# Designing a Nanobody Against a Charged, Helical Target

A protein surface rich in helices and charge poses an awkward problem for a binder. Arginines, lysines and glutamates want partners of opposite charge or good hydrogen bonds, while the greasy patches between them reward close, dry packing. A binder has to serve both needs at once, and a side chain suited to one can spoil the other.

The target here is a GatB/YqeY domain-containing protein from Breoghania sp., possibly one domain of a longer chain. The binder is a nanobody, whose three variable loops (CDR1, CDR2 and CDR3) usually do most of the gripping. Residues are numbered sequentially along each chain shown.

Target sequence: MRTRLNAALAEAVENQDKRRAATLRLMLAAINDRADSIRTQGRDGLSTEEILEILHKMVQQREISAAEYENSGQIDLAQQERDEASIILEFLPKQLDEADTEAACQAVVDELGCKGLRDMGRTMAVLRERYEGQMDFTRASCVVKSLLH

Starting nanobody: QVQLVESGGGSVQAGGSLRLSCAASGYFYSLQIIGWFRQAPGKEREGVAALNLFREAPYYADSVKGRFTVSLDNAKNTVYLQMNSLKPEDTALYYCAASERLRALFDNESDYEYWGQGTQVTVSA

Modelled complex:
């Protein structure tokens, strides 16, 4: 991840894209600060899941701030927060919407040859293995239950 | 939409080398893995090698381990497959594939959402 962020930062600087460059610097700073904290606790480096958690929190904070700015009539500040969130989202795994979630659930059910609700646990285990960080598993559970009914 | 373009295929004598390229465009930064698959005439498509872009970790099939090397050029959003010590059994149509899935298995083609058109590699005895 850090190598990809550094390459994207170099590109943004070359293109004089100031907002993109500033957002990428904040992302790298957040990752590096967490890595330094983890190192003082005797661990080497961040896991994939820890880096994704950092970036998801950065998106969530910006979406919260954008809503607050909108509610106070500060539309320009709200848009700035959304633009930054959009930049961070480029580096997160694609989040499956409802249609994509249903398609993924159907594909796994078909691949495993699942026939009934006794296969629910096995189906959900494969979905979690493949789509962790990308899928709403509460919704996926409902979809799979419907498919196996 | 991610687009993948393979290049670098061709004909070579056994023991020779080729380098395949996979140039990615569109939403490249959301990709988690880029992999190489191959299909020999009359055979099923098989996983060859992949690079996990998030962990920056390579994976190889046992049949190519030690002969093939996968690498990334971040500046060009391009993944390379360096194929050394080529054998006639490496003759196949080689495909680049990519996934946005966090836990895609390197050799499971159903885990890959994006596919190139393929580039032919022919190795003469």
């Amino acid at each position: 991840m850090r190598t990809r962020l550094n390459a994207a930062l170099a590109e943004a600087v070359e293109n004089q894209d100031k907002r993109r460059a500033a957002t990428l610097r904040l992302m790298l700073a957040a990752i590096n600060d967490r890595a330094d904290s983890i190192r003082t606790q005797g661990r080497d480096g961040l896991s994939t899941e820890e880096i994704l958690e950092i970036l998801h929190k950065m998106v969530q904070q910006r979406e919260i701030s954008a809503a607050e700015y909108e509610n106070s009539g500060q539309i320009d500040l709200a848009q700035q927060e959304r633009d930054e969130a959009s930049i961070i989202l480029e580096f997160l795994p694609k989040q499956l919407d409802e249609a994509d979630t249903e398609a993924a659930c159907q594909a796994v059910v078909d691949e495993l040859g699942c026939k009934g609700l006794r296969d629910m646990g096995r189906t959900m285990a494969v979905l979690r293995e493949r789509y962790e960080g990308q899928m709403d598993f509460t919704r996926a559970s409902c979809v799979v239950k419907s498919l196996l009914h | 939409q991610v687009q993948l373009v393979e290049s670098g295929g061709g004909s070579v004598q056994a023991g020779g080398s080729l380098r395949l390229s996979c140039a990615a465009s569109g939403y490249f930064y959301s990709l988690q893995i880029i992999g190489w698959f191959r299909q020999a005439p009359g055979k099923e498509r098989e996983g060859v090698a992949a690079l996990n872009l998030f962990r920056e970790a390579p994976y190889y099939a046992d049949s190519v381990k030690g002969r093939f090397t996968v690498s990334l050029d971040n500046a060009k959003n391009t993944v390379y497959l360096q194929m050394n010590s080529l054998k006639p059994e490496d003759t196949a149509l080689y495909y680049c594939a990519a996934s946005e899935r966090l836990r895609a298995l390197f050799d499971n083609e159903s885990d890959y959402e994006y596919w190139g058109q393929g580039t032919q590699v022919t190795v003469s005895a």

Structures and changes in binding alike are computed, not measured, so whether any of these designs really binds is unknown. Each variant is compared with the parent, the best design so far.

## 1. Phe54Val

How does Phe54Val, in CDR2, look for binding? Poor: binding is predicted to deteriorate, and the starting design remains the parent. Valine is smaller than phenylalanine and has no aromatic ring. Neither version settles into a trustworthy modelled position on the target, however, so no contact can explain the drop.

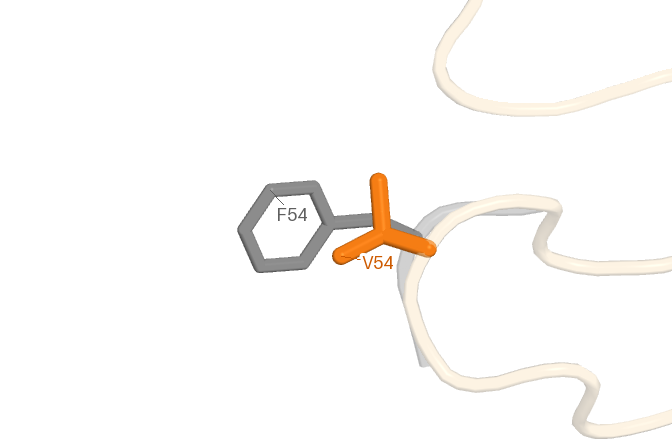
Phe54Val, with the old side chain in gray and the new one in orange; no target residue, which would be blue, is close enough to be drawn. Only one of the repeated predictions is pictured each time, with dashes for its possible hydrogen bonds; some don't hold up in repeat predictions, and the text doesn't count them.

## 2. Tyr29Lys + Leu53Phe + Asn108Lys

Does changing CDR1, CDR2 and CDR3 together, through Tyr29Lys, Leu53Phe and Asn108Lys, strengthen or weaken the complex with the target? It weakens it, by prediction, and the parent stays. Two of the substitutions add positive charge and one adds an aromatic ring. With no reliable placement before or after, the loss can't be assigned to any of them.

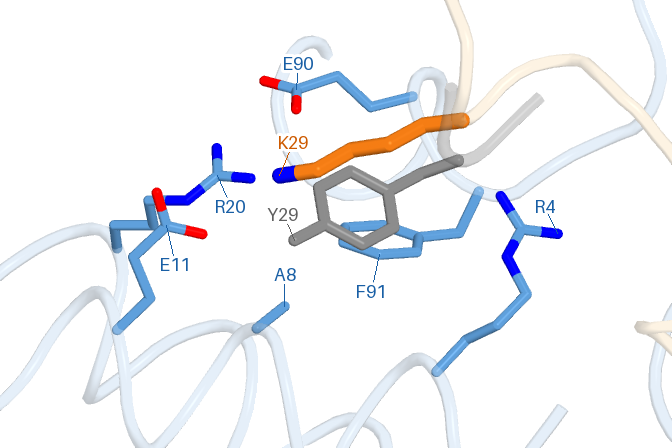
Tyr29Lys, shown with target residues Arg4, Ala8, Glu11, Arg20, Glu90 and Phe91.

## 3. Arg55Asp

Is Arg55Asp, a reversal of charge in CDR2, an upgrade? Yes, a large one by prediction, and it becomes the new parent. Arg55 had no dependable modelled contact, whereas Asp55 hydrogen-bonds to the target's Thr48. A likely reason is that a short, polar side chain suits this threonine better than a long, positively charged one.

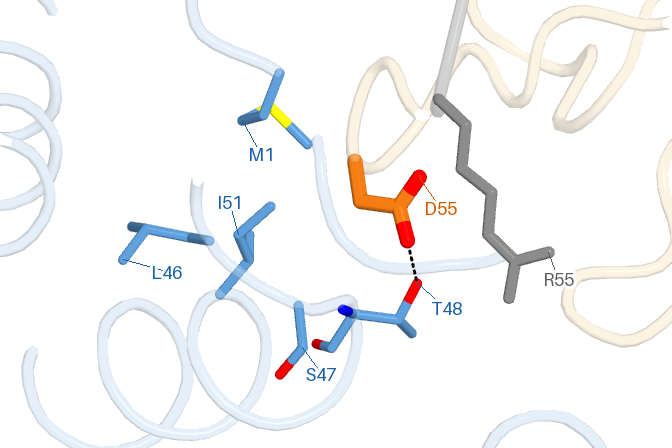
Arg55Asp, shown with target residues Met1, Leu46, Ser47, Thr48 and Ile51.

## 4. Ala57Glu

Does the Ala57Glu variant, altered near the end of CDR2, enhance binding of the nanobody to the target? No, predicted binding is essentially unaltered, and the parent is kept. Alanine has no lasting contact with the target here, and neither does the larger, negatively charged glutamate. That probably explains why so marked a change in chemistry matters so little.

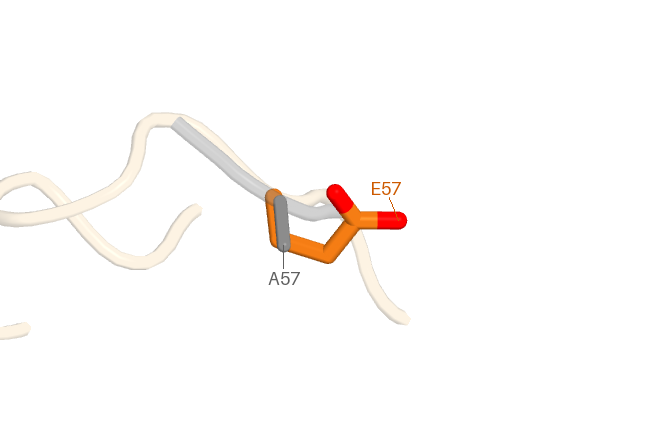
Ala57Glu; no target residue is close enough to be drawn.

## 5. Leu102Thr

What happens to predicted affinity when CDR3 takes Leu102Thr? It falls sharply, so the parent stands. Leu102 nestles against the target's Thr48, Pro93 and Gln134, and its backbone hydrogen-bonds to Gln134. With threonine, the model no longer places the loop with confidence. Threonine is smaller and more polar, so lost greasy packing may be part of the cost in this parent.

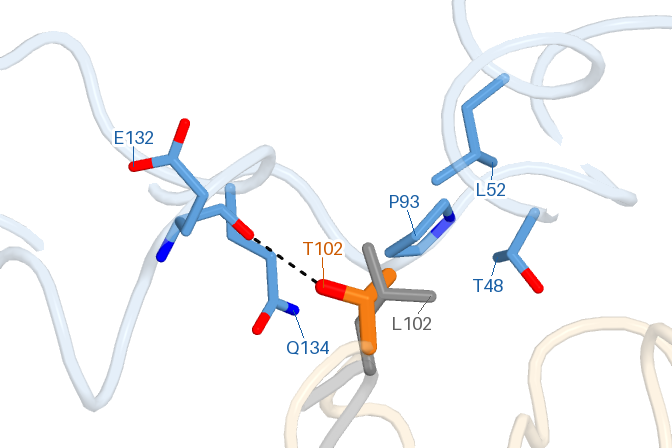
Leu102Thr, shown with target residues Thr48, Leu52, Pro93, Glu132 and Gln134.

## 6. Phe54Pro

How does Phe54Pro look for binding, now that the parent carries Asp55? Very poor: a large loss is predicted, and the substitution is dropped. In the parent, Phe54 packs against the target's Met1, Thr48, Ile51, Leu52 and Pro93, and its backbone hydrogen-bonds with that of Met1. None of this survives reliably with proline. The missing aromatic bulk probably hurts in such a greasy pocket.

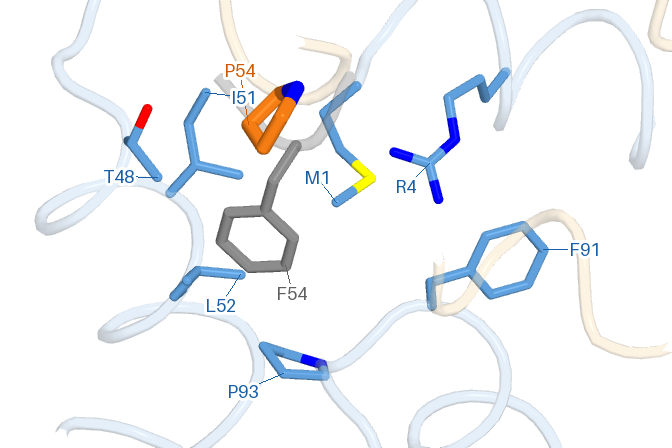
Phe54Pro, shown with target residues Met1, Arg4, Thr48, Ile51, Leu52, Phe91 and Pro93.

## 7. Glu56Ile

Does Glu56Ile, also in CDR2, strengthen or weaken the complex with the target? It weakens it severely, according to the model, and the parent is retained. The side chain of Glu56 hydrogen-bonds to the target's backbone at Met1, Arg2 and Thr3, and to the side chain of Thr3. Isoleucine's side chain can't form hydrogen bonds, which plausibly explains why the arrangement is lost.

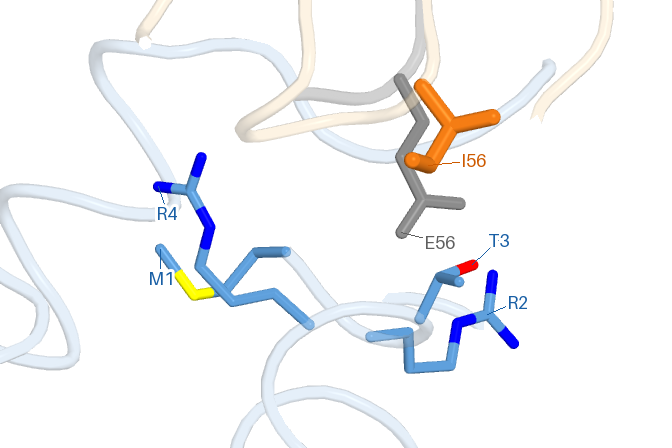
Glu56Ile, laid onto the earlier design's pose, with target residues Met1, Arg2, Thr3 and Arg4.

## 8. Leu53Ile + Leu102Phe + Arg103Tyr

Is the combination of Leu53Ile in CDR2 with Leu102Phe and Arg103Tyr in CDR3 an upgrade? No, it is a steep predicted downgrade, and the parent holds. Leu53 only grazes the target's Met1 and Arg4, and Leu102 has the packing already described. Arg103 does more: it forms a salt bridge with Glu49, lies against Arg130 and Glu132, and hydrogen-bonds to the backbone of Glu132. Tyrosine lacks the positive charge for that salt bridge, but the three effects can't be separated.

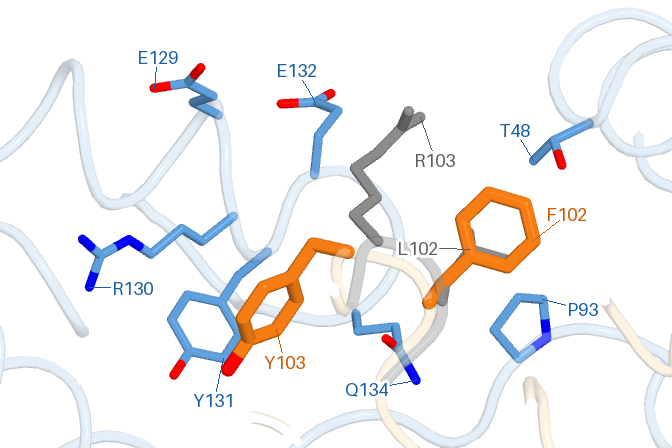
Leu102Phe and Arg103Tyr, laid onto the earlier design's pose, with target residues Thr48, Pro93, Glu129, Arg130, Tyr131, Glu132 and Gln134.

## 9. Leu53Asp

Does the Leu53Asp variant enhance binding of the nanobody to the target? No, it is predicted to reduce binding greatly, so the parent is unchanged. Leu53 has only slight contact with Met1 and Arg4, and the aspartate version has no dependable placement. Those light contacts don't explain so large a loss, particularly as a negative charge near Arg4 might have been expected to help.

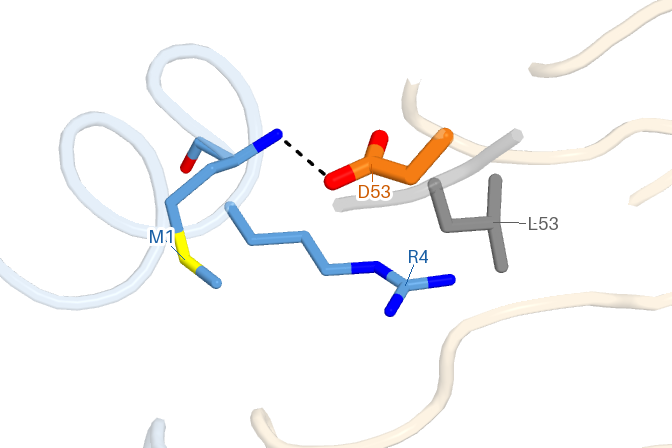
Leu53Asp, shown with target residues Met1 and Arg4.

## 10. Arg101His

How does predicted affinity respond to Arg101His in CDR3? It drops a long way, and the parent survives. Arg101 lightly brushes the target's Arg130, Tyr131 and Gln134, while the histidine variant has no trustworthy pose. Histidine is shorter and usually carries less positive charge, but the parent's contacts are too weak to account for the scale of the loss.

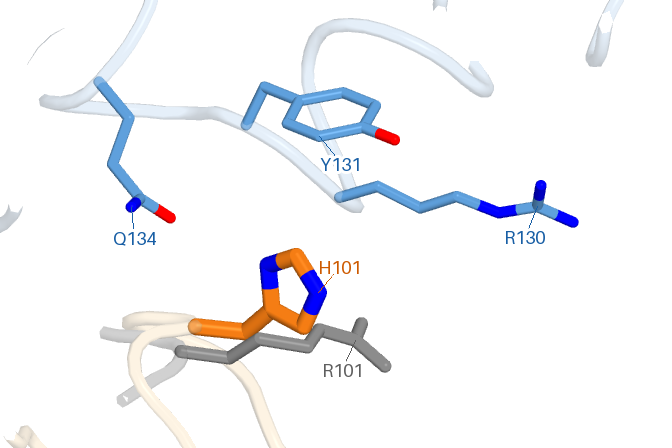
Arg101His, shown with target residues Arg130, Tyr131 and Gln134.

## 11. Arg103Pro

How does Arg103Pro look for binding on its own? Very poor, with binding predicted to deteriorate heavily; the parent remains. This substitution removes the side chain that pairs with the target's Glu49 and reaches the backbone of Glu132. Proline has neither the charge nor the hydrogen-bonding side chain to replace it, a likely reason for the loss.

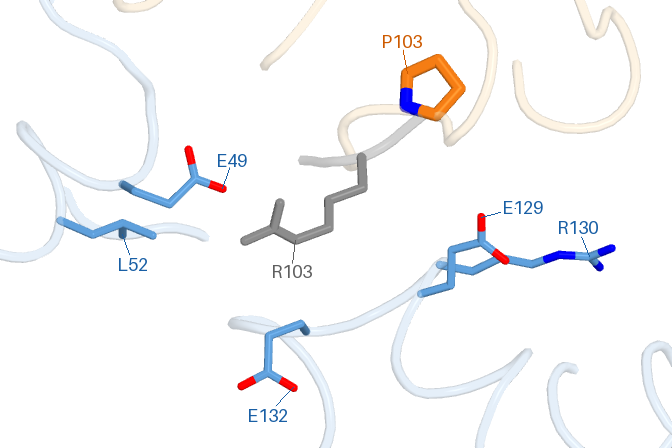
Arg103Pro, laid onto the earlier design's pose, with target residues Glu49, Leu52, Glu129, Arg130 and Glu132.

## 12. Asp55Glu + Arg101His + Arg103Gly

Do Asp55Glu, Arg101His and Arg103Gly together strengthen or weaken the complex with the target? They weaken it greatly, by prediction, and the parent is kept. Asp55's hydrogen bond to Thr48, Arg101's light contacts and Arg103's salt bridge with Glu49 all lose their reliable placement. Arg101His was already harmful alone, so this result says little about whether the longer glutamate could work at position 55.

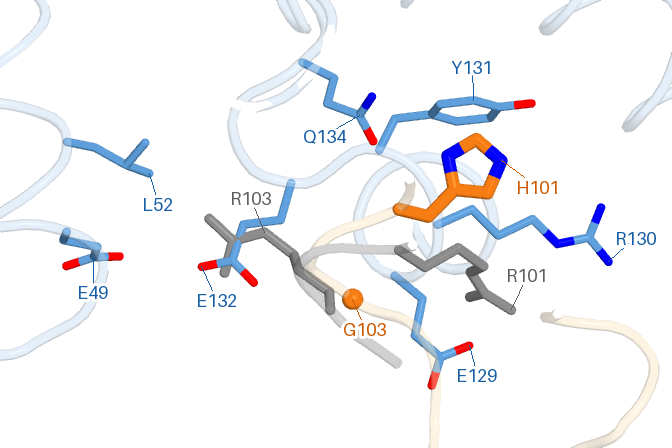
Arg101His and Arg103Gly, shown with target residues Glu49, Leu52, Glu129, Arg130, Tyr131, Glu132 and Gln134.

## 13. Tyr29Phe + Leu31Val + Glu56Tyr

Is the trio of Tyr29Phe and Leu31Val in CDR1 with Glu56Tyr in CDR2 an upgrade? No, the model calls it a major downgrade, and the parent stays. Tyr29 rests on the target's Arg4, Leu31 hydrogen-bonds to Arg4 through its backbone, and Glu56 holds the start of the target chain. Losing Glu56's negative charge may contribute, since Ile56 also failed, but the trio doesn't isolate it.

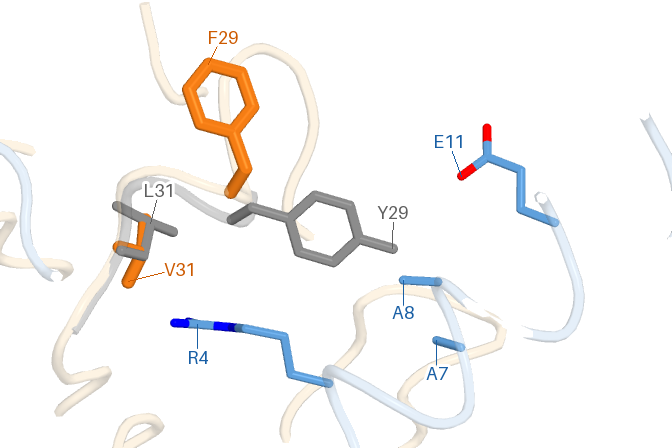
Tyr29Phe and Leu31Val, laid onto the earlier design's pose, with target residues Arg4, Ala7, Ala8 and Glu11.

## 14. Tyr29Phe + Gln32Ile + Leu53Ile

Does the variant with Tyr29Phe, Gln32Ile and Leu53Ile enhance binding of the nanobody to the target? No, it is predicted to reduce binding, though less drastically than the previous trio, and the parent is retained. Phe29 still covers Arg4, adds Phe91 and gains a backbone hydrogen bond to Arg4. Ile32 packs on Pro93, and Ile53 keeps Leu53's faint contacts. Against that, Leu31 loses its backbone hydrogen bond to Arg4, Leu102 loses its packing on Thr48, and Arg101 moves close to the like-charged Arg130. These losses may outweigh the gains.

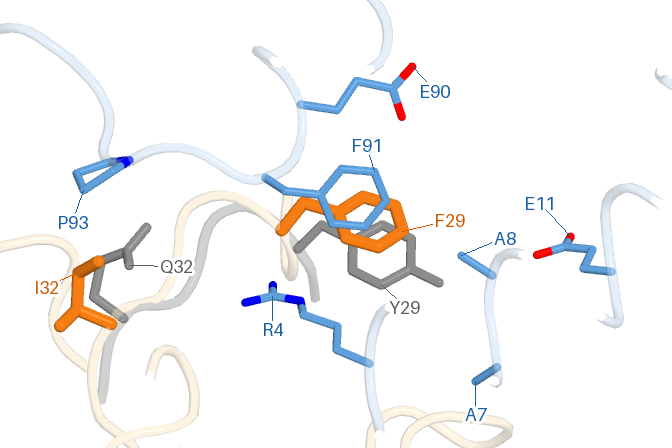
Tyr29Phe and Gln32Ile, shown with target residues Arg4, Ala7, Ala8, Glu11, Glu90, Phe91 and Pro93.

## 15. Phe28Thr

What does Phe28Thr, at the start of CDR1, do to predicted affinity? Affinity rises, and this variant becomes the new parent. Yet Phe28 and Thr28 both make the same marginal contact with the target's Arg4. The interface therefore doesn't explain the gain. A polar side chain may simply suit a position with so little to pack against.

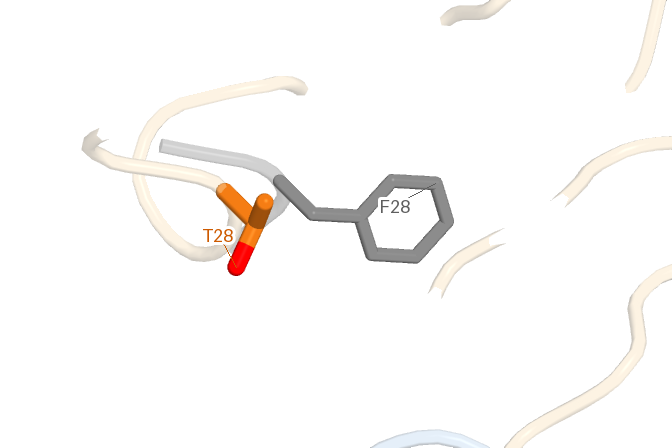
Phe28Thr; no target residue is close enough to be drawn.

## 16. Leu102Thr, on the new parent

How does Leu102Thr look for binding when tried again, this time alongside Thr28? Unremarkable, with predicted binding about the same, so the parent isn't replaced. Thr102 gives up packing on Thr48 and Leu52 but stays against Pro93 and Gln134. Its side chain adds hydrogen bonds to Gln134 and to the backbone of Glu132, and the backbone bond to Gln134 persists. The binder also shifts, moving Tyr29 from Arg4 and Phe91 towards Leu89, Pro93 and Lys94. New polar contacts may offset the lost greasy ones.

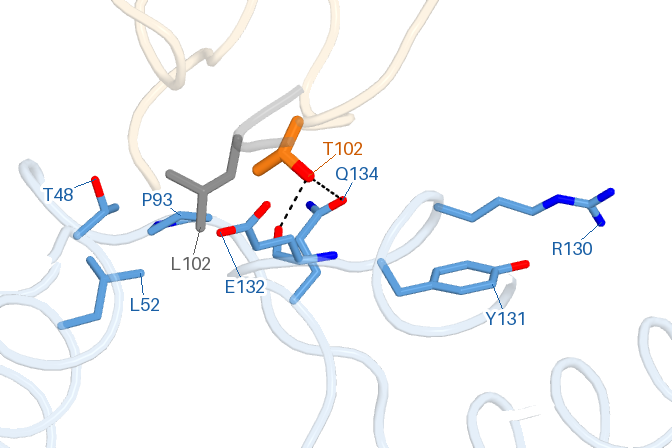
Leu102Thr on the later parent, shown with target residues Thr48, Leu52, Pro93, Arg130, Tyr131, Glu132 and Gln134.

## 17. Leu31Ile + Asp55Asn + Arg101Met

Do Leu31Ile, Asp55Asn and Arg101Met, one in each variable loop, strengthen or weaken the complex with the target? They strengthen it, by prediction, and the variant is carried forward. Ile31 keeps the backbone hydrogen bond to Arg4, and Asn55 keeps the hydrogen bond to Thr48. Met101 touches Arg130, Tyr131 and Gln134 only lightly, where Arg101 had packed on Tyr131. Removing a positive charge near Arg130 may help, but the three contributions can't be told apart.

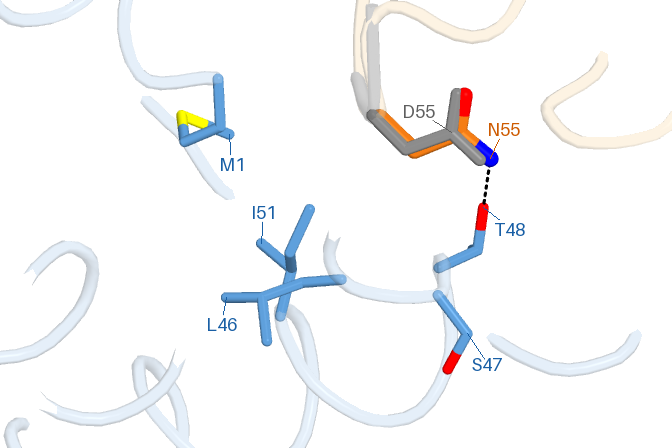
Asp55Asn, shown with target residues Met1, Leu46, Ser47, Thr48 and Ile51.

## The best design

The last variant is the best overall, predicted to bind far better than the starting design. It carries Phe28Thr, Leu31Ile, Arg55Asn and Arg101Met, and its modelled interface earns moderate confidence.

Final nanobody: QVQLVESGGGSVQAGGSLRLSCAASGYTYSIQIIGWFRQAPGKEREGVAALNLFNEAPYYADSVKGRFTVSLDNAKNTVYLQMNSLKPEDTALYYCAASEMLRALFDNESDYEYWGQGTQVTVSA

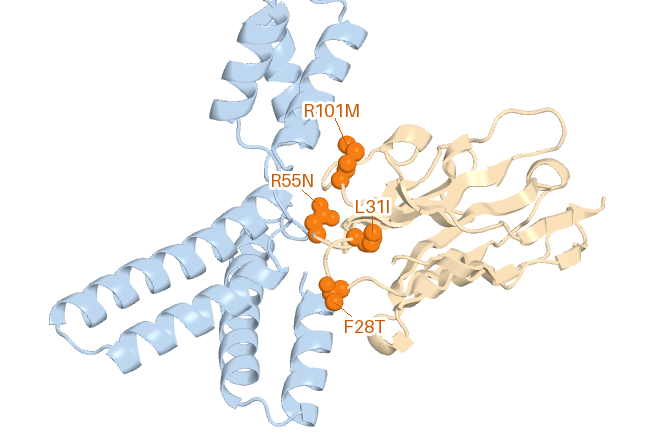
The whole final complex, with the target in pale blue, the binder in pale orange and the side chains that differ from the start as orange spheres.

## What this target wants from a binder

The predictions favor a CDR2 that combines grease with polarity. Position 54 wants a large aromatic side chain to fill the patch formed by Met1, Thr48, Ile51, Leu52 and Pro93; valine and proline both did worse. Position 55 wants a short, polar side chain for Thr48. Aspartate and asparagine both make that hydrogen bond, while arginine is best avoided and glutamate remains unresolved. Position 56 wants glutamate, which holds the first three residues of the target; isoleucine failed alone, and tyrosine failed in company.

In CDR3, position 103 wants arginine, to pair with Glu49 and reach the backbone of Glu132. Proline failed there alone, and tyrosine and glycine failed within combinations. Leucine at 102 is a sound choice for packing, but threonine's cost depends on the rest of the design. Position 101 tolerates methionine in the best design, whereas histidine was harmful on an earlier parent.

CDR1 plays a supporting role around Arg4, Phe91 and Pro93, through Tyr29, the backbone of residue 31 and Gln32. Threonine at 28 is favored for reasons the contacts don't reveal. Position 53 is a caution: it barely meets the target, yet aspartate there was predicted to be very costly. Light contact is no guarantee that a position is free to change.